Interviewer: The target is the HTH HARE-type domain-containing protein from Candidatus Woykebacteria.

Target sequence: MARRAKIPIGEKHVSRAIKTKGGRASLEEITQHIWQYYPTLVRPEVPELYYGAFRVLKDRVSGILTRQKGGSFRNVSGKWEEIKQGGRS

Starting minibinder: SSEEDLSILAEVLADPKLGKLLRRVLAAIQSADESAFDDAMPDFMKAFEQRVQRTKDPELRRRMRRFQTKLIMAGERRFREAKRRAAQ

Designer: All structures and binding outcomes here are computed predictions, and none has been measured.

Interviewer: What does I72->M/R77->K/R78->A do to the binder in the first round?

Designer: I72, in the binder's fourth helix, rests against target Y51 and F54, while neither arginine has a steady partner. Predicted affinity decreases. No reliable binding mode emerges, so contacts cannot tell us which change is responsible.

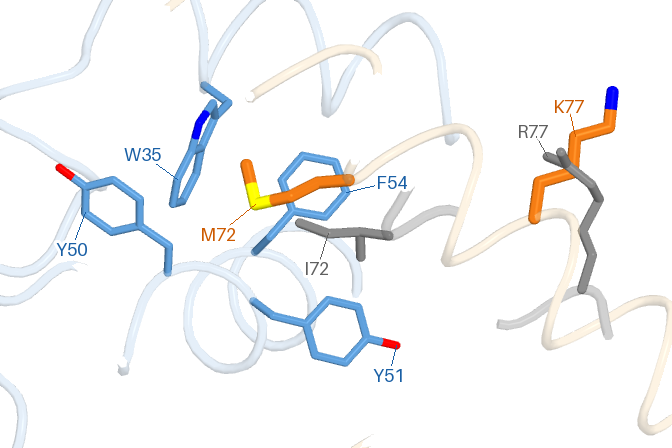
I72->M/R77->K near target W35, Y50, Y51 and F54, with old side chains gray, new ones orange and target residues blue. The close-ups each come from a single predicted structure, whose polar contacts are dashed; the text goes by what most predictions agree on, which may be fewer bonds.

Interviewer: And K17->E/R80->D?

Designer: Neither K17 in the second helix nor R80 in the fourth consistently touches the target. Again predicted affinity decreases. The placement becomes uncertain, perhaps an indirect effect of reversing two charges.

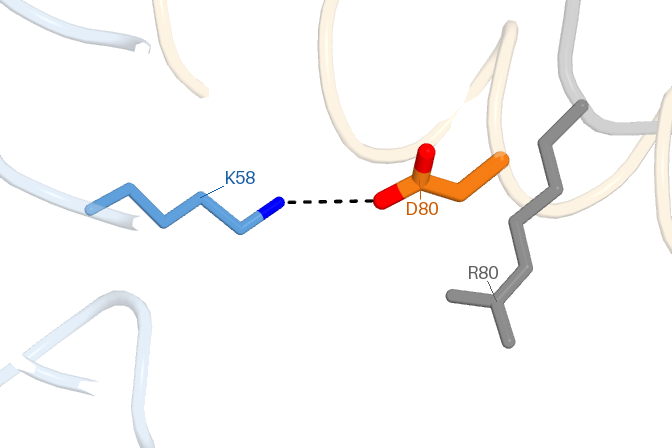
R80->D beside target K58.

Interviewer: What about K46->R/R62->Y/R65->E?

Designer: K46, in the third helix, forms a salt bridge with target E48. In the fourth, R62 meets target Q36, and R65 lies near the similarly charged target R43. Predicted affinity is essentially unchanged, and we keep the starting sequence. The binder docks differently, with R46 hydrogen bonding to the backbone of target K19 and touching T20, while the other two lack stable contacts.

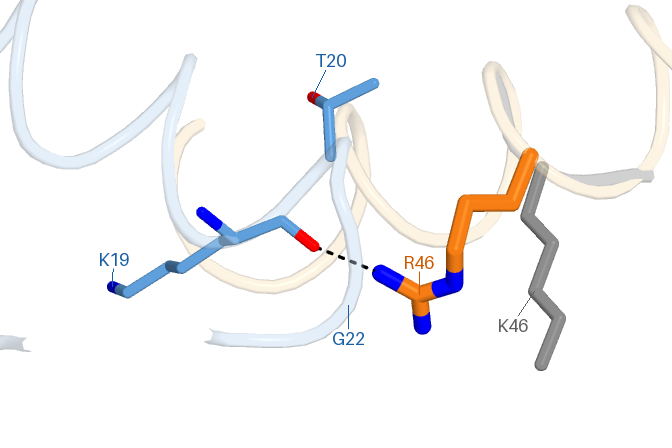
K46->R with target K19, T20 and G22, the old binder overlaid on the new pose.

Interviewer: How does R65->Q/I72->E/M73->Y fare?

Designer: R65 adjoins target R43, I72 covers target Y51 and F54, and M73 touches target E28 and F54. There is a large decrease in predicted affinity, with no dependable pose. Burying glutamate's charge against aromatic rings is a plausible cause.

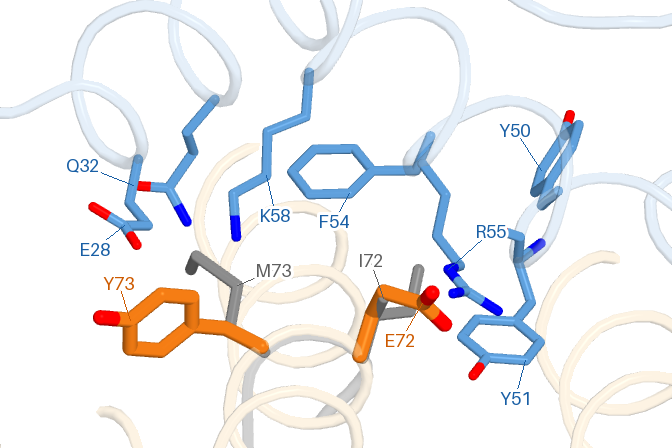
I72->E/M73->Y overlaid on the earlier pose, near target E28, Y51 and F54.

Interviewer: Next is M41->H/I72->M/R77->K.

Designer: M41 in the third helix leans on target Y51, I72 on Y51 and F54, and R77 has no regular partner. Predicted affinity increases, making this the parent sequence. H41 keeps the Y51 contact, and M72 reaches target W35 and Y50 as well as Y51 and F54. Flexible methionine probably suits that aromatic cluster. Yet the first round also contains M72 and K77, so the accompanying change, H41 here or A78 there, matters.

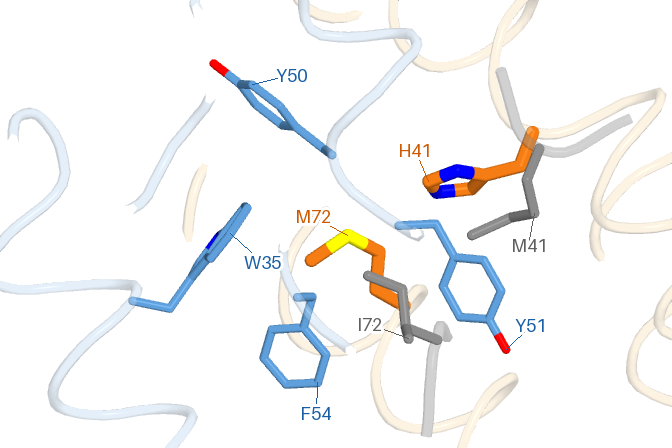
I72->M/M41->H among target W35, Y50, Y51 and F54.

Interviewer: What follows from E34->P/R80->D?

Designer: E34, in the third helix, hydrogen bonds to target Y51 and pairs with target R55. R80 now sits near target K58, another positive charge. Predicted affinity increases, and both changes enter the parent sequence. P34 gives up those contacts, D80 grazes K58, and binder E49 gains a hydrogen bond to target Y50. Relief of repulsion may help, although D80 also appears in the second round's decrease, with a different companion and parent.

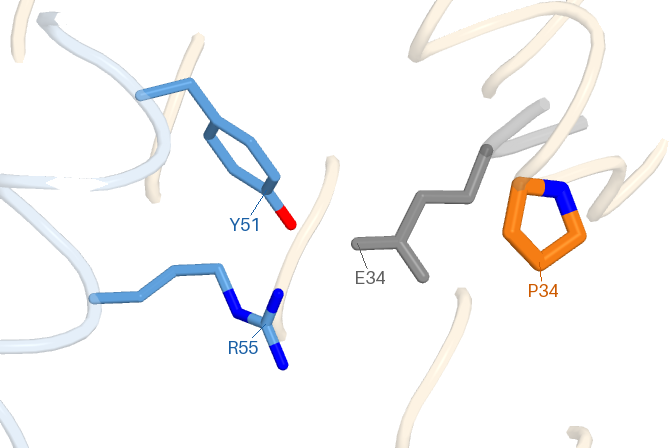
E34->P near target Y51 and R55.

Interviewer: And E49->A/R65->I?

Designer: E49, in the third helix, touches target P47 and Y50, hydrogen bonding to the latter, and R65 flanks target R43. This pair decreases predicted affinity. A49 retains only P47, I65 merely brushes target Q36 and R43, and binder Q68 loses its hydrogen bond to target W35. The lost contacts may outweigh any relief of repulsion.

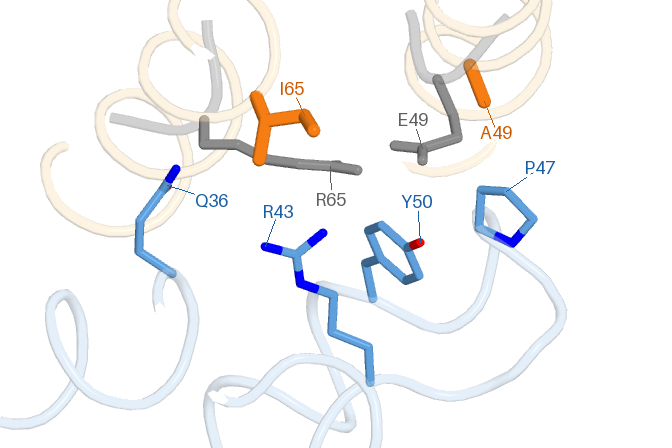
R65->I/E49->A with target Q36, R43, P47 and Y50.

Interviewer: What happens with H41->W/K46->H/M72->V?

Designer: H41 touches target Y51, K46 touches target E48, and M72 spans the aromatic cluster. Predicted affinity decreases sharply. The complex is too uncertain to read, but valine may be too short and tryptophan too bulky.

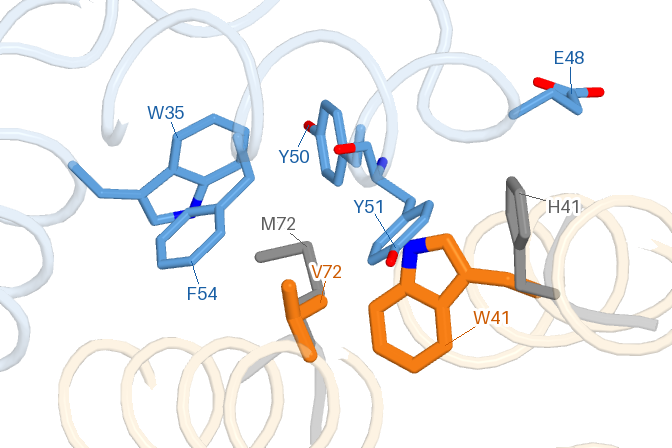
M72->V/H41->W overlaid on the earlier pose, with target W35, Y50, Y51 and F54.

Interviewer: How about D38->E/R62->K?

Designer: D38 in the third helix just skims target Y51, and R62 lies against target Q36. The result is a steep decrease in predicted affinity. No clear docking remains, and the old contacts don't explain such sensitivity to charge-preserving changes.

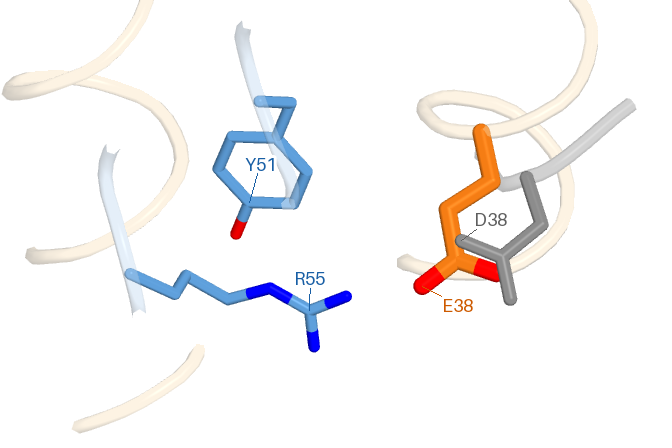
D38->E near target Y51 and R55.

Interviewer: And M45->A/Q68->K?

Designer: M45 in the third helix covers target P47 and Y50. Q68 in the fourth touches target Y50 and hydrogen bonds to W35. Predicted affinity decreases greatly, leaving the pose unresolved. Alanine likely sacrifices nonpolar packing, and lysine adds positive charge near a region containing target R43.

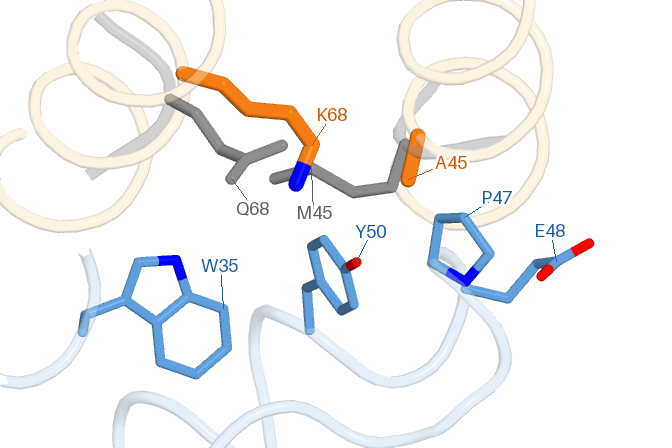
M45->A/Q68->K with target W35, P47, E48 and Y50.

Interviewer: What does K46->L/T69->F do?

Designer: K46 rests on target E48, while T69 in the fourth helix nestles against target Q32, W35 and F54. We see a large decrease in predicted affinity, without a trustworthy arrangement. Phenylalanine may overfill threonine's space, though losing lysine beside an acid could also contribute.

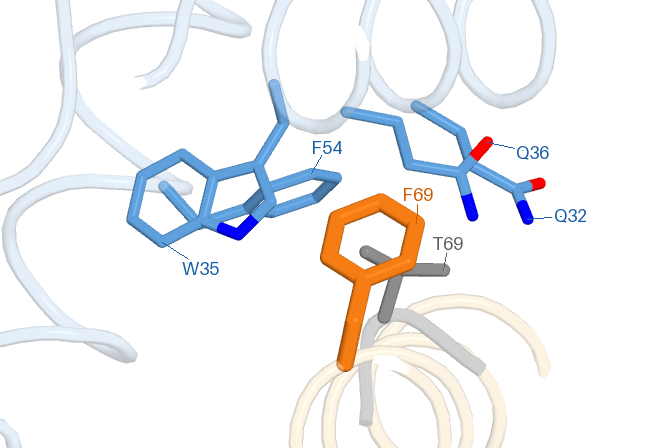
T69->F among target Q32, W35, Q36 and F54.

Interviewer: Then M72->V/G75->W?

Designer: M72 contacts the aromatic cluster, and nearby G75 hardly reaches target Y51. Predicted affinity decreases substantially. W75 lies against Y51, but V72 keeps only target Y51 and F54, losing W35 and Y50. Binder E49 also leaves Y50. Added bulk at the edge apparently cannot replace methionine's reach.

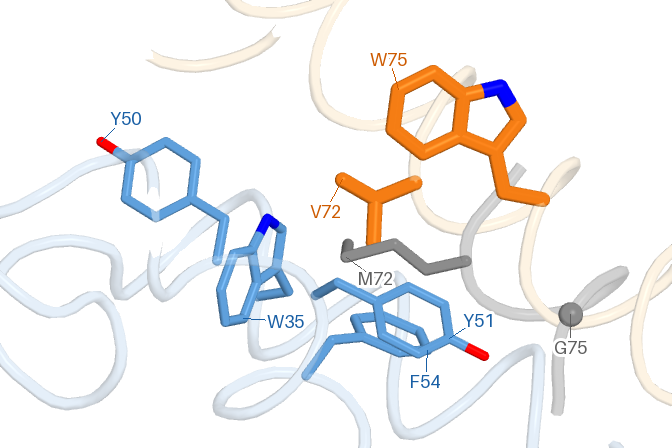
M72->V/G75->W with target W35, Y50, Y51 and F54.

Interviewer: What about M45->Y/E49->V?

Designer: Both original residues touch target P47 and Y50, with E49 hydrogen bonding to Y50. Here too predicted affinity decreases markedly, and no convincing pose forms. A rigid ring may fit poorly at 45, and valine is less comfortable in a helix.

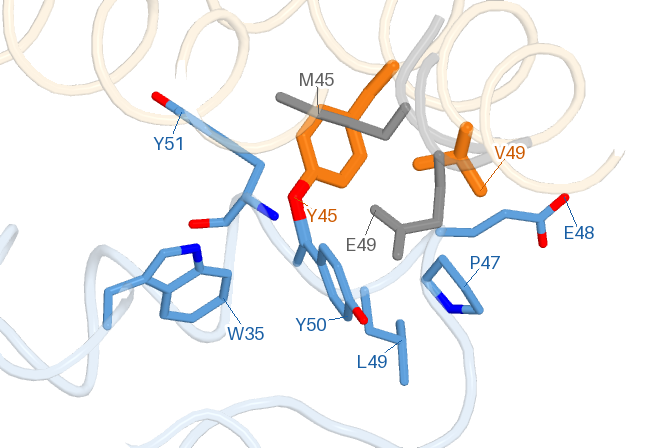
M45->Y/E49->V near target P47, E48, Y50 and Y51.

Interviewer: And D38->W/R62->K?

Designer: D38 is at the fringe of target Y51, and R62 meets target Q36. The decrease in predicted affinity is large, and the binder's position is unclear. Both variants at 38 include K62, so either position could be the sensitive one.

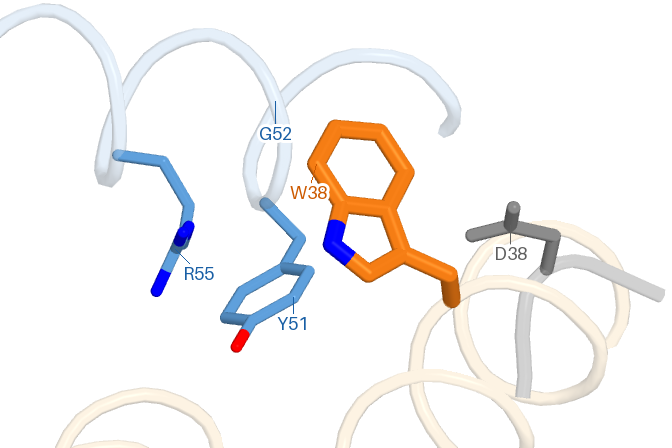
D38->W beside target Y51, G52 and R55.

Interviewer: How does R62->Y/R65->D/Q68->Y turn out?

Designer: R62 touches target Q36, R65 neighbors target R43, and Q68 contacts target W35 and Y50. Predicted affinity decreases. Yet Y62 hydrogen bonds to target Q36, D65 forms a salt bridge with R43, and Y68 hydrogen bonds to W35 and R43. Binder E49 loses its bond to Y50, but the contacts don't really explain the result. Extra polar bonds may not repay the cost of displacing water.

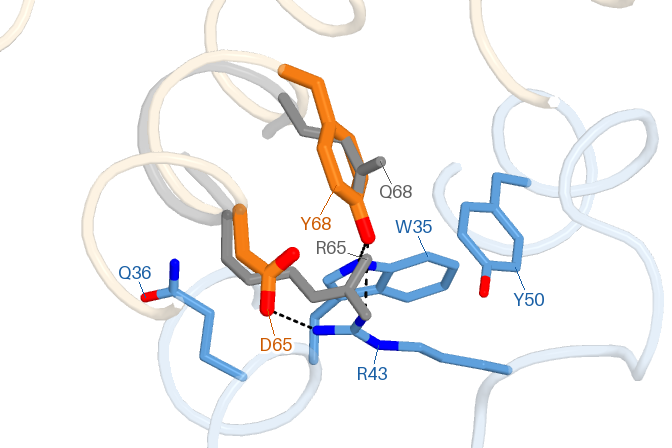
Q68->Y/R65->D with target W35, Q36, R43 and Y50.

Interviewer: What comes of Q68->D/A74->L?

Designer: Q68 hydrogen bonds to target W35 and touches Y50, while A74, also in the fourth helix, has no steady target contact. Predicted affinity increases greatly, and this becomes the parent sequence. D68 only grazes Y50, and L74 stays off the target. Elsewhere, binder D38 gains a salt bridge with target R55 and binder R66 meets target Q36, while E49 leaves Y50. The helices may settle into a better fit, but neither change can be credited alone.

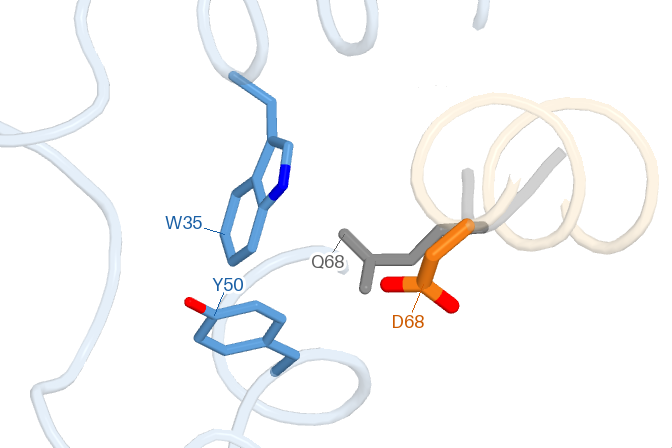
Q68->D beside target W35 and Y50.

Interviewer: And F37->L/E76->W/D80->S?

Designer: F37 in the third helix touches target Y51. E76 in the fourth hydrogen bonds to Y51 and contacts target F54. Both E76 and D80 now form salt bridges with target K58. Predicted affinity decreases steeply, with no reliable docking. Removing both acids from that lysine is a likely contributor.

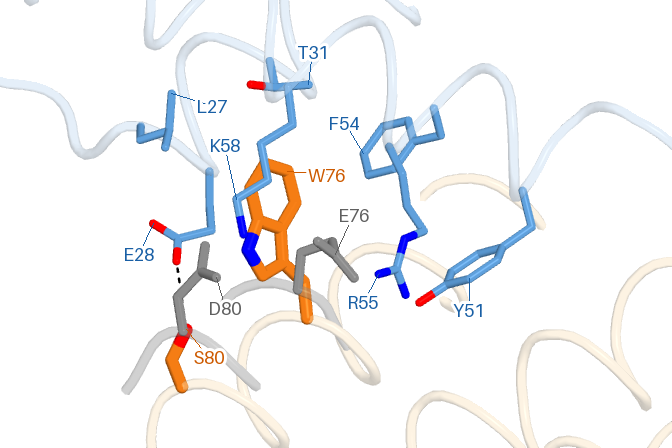
E76->W/D80->S near target E28, Y51, F54 and K58.

Interviewer: What about M72->E/F79->S?

Designer: M72 fills the aromatic cluster, and F79, further along its helix, lightly touches target Y51. A large decrease in predicted affinity follows, and the pose is indeterminate. As in the fourth round, a charge at 72 probably clashes with its nonpolar surroundings.

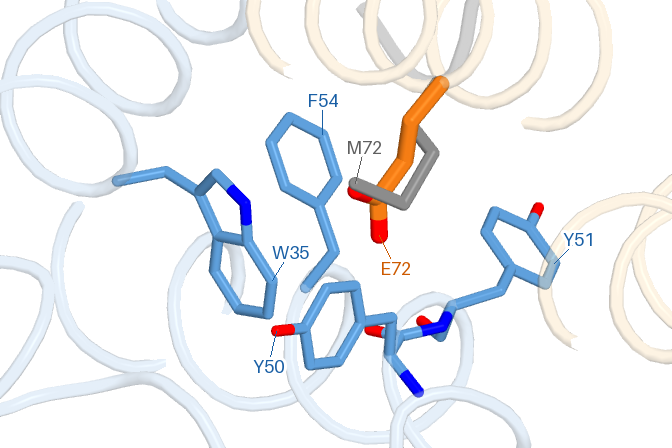
M72->E overlaid on the earlier pose, among target W35, Y50, Y51 and F54.

Interviewer: And E49->A/D80->N?

Designer: E49 now touches only target P47, while D80 pairs with target K58 despite lying near the acidic target E28. Predicted affinity decreases by a wide margin. A49 keeps P47, and N80 hydrogen bonds to E28 but loses the salt bridge. That lost pairing may matter, though A49 also features in the seventh round's decrease.

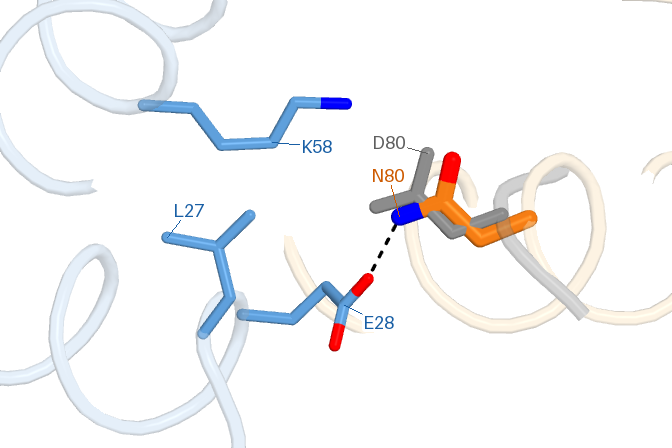
D80->N with target L27, E28 and K58.

Interviewer: Which design is best overall?

Designer: The one from round sixteen, carrying E34->P/M41->H/Q68->D/I72->M/A74->L/R77->K/R80->D. Its interface is confidently modelled, with predicted affinity far above the start.

Final sequence: SSEEDLSILAEVLADPKLGKLLRRVLAAIQSADPSAFDDAHPDFMKAFEQRVQRTKDPELRRRMRRFDTKLMMLGEKRFDEAKRRAAQ

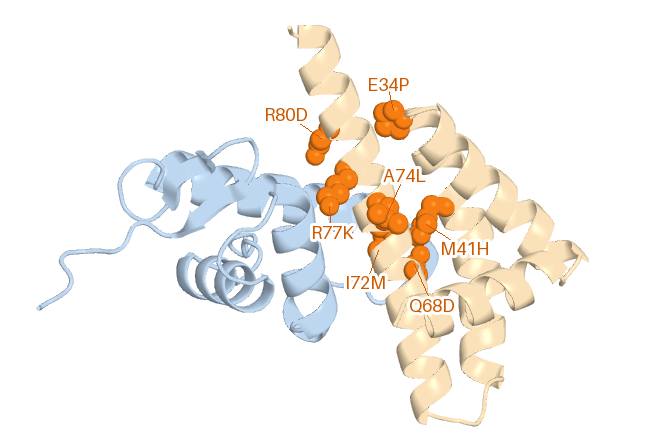
The whole final complex, with the target pale blue, the binder pale orange and changed side chains as orange spheres.

Interviewer: What does this target want from a binder?

Designer: The predictions favor two helices covering its aromatic cluster of W35, Y50, Y51 and F54. On the binder, that means flexible, nonpolar M72 at the center, compact T69 against target Q32 and W35, F37 and H41 against target Y51, and M45 over target P47 and Y50.

Around that core, they favor complementary charges: binder D38 with target R55, binder E76 and D80 with target K58, and binder K77 with target E29. Small, acidic D68 together with L74 is also favored, as is keeping E49 and R62.

They disfavor charged or short side chains at 72, large rings at 41, 45 or 69, and removing the acids beside target K58. Since every round combines changes, these preferences for individual positions remain inferences.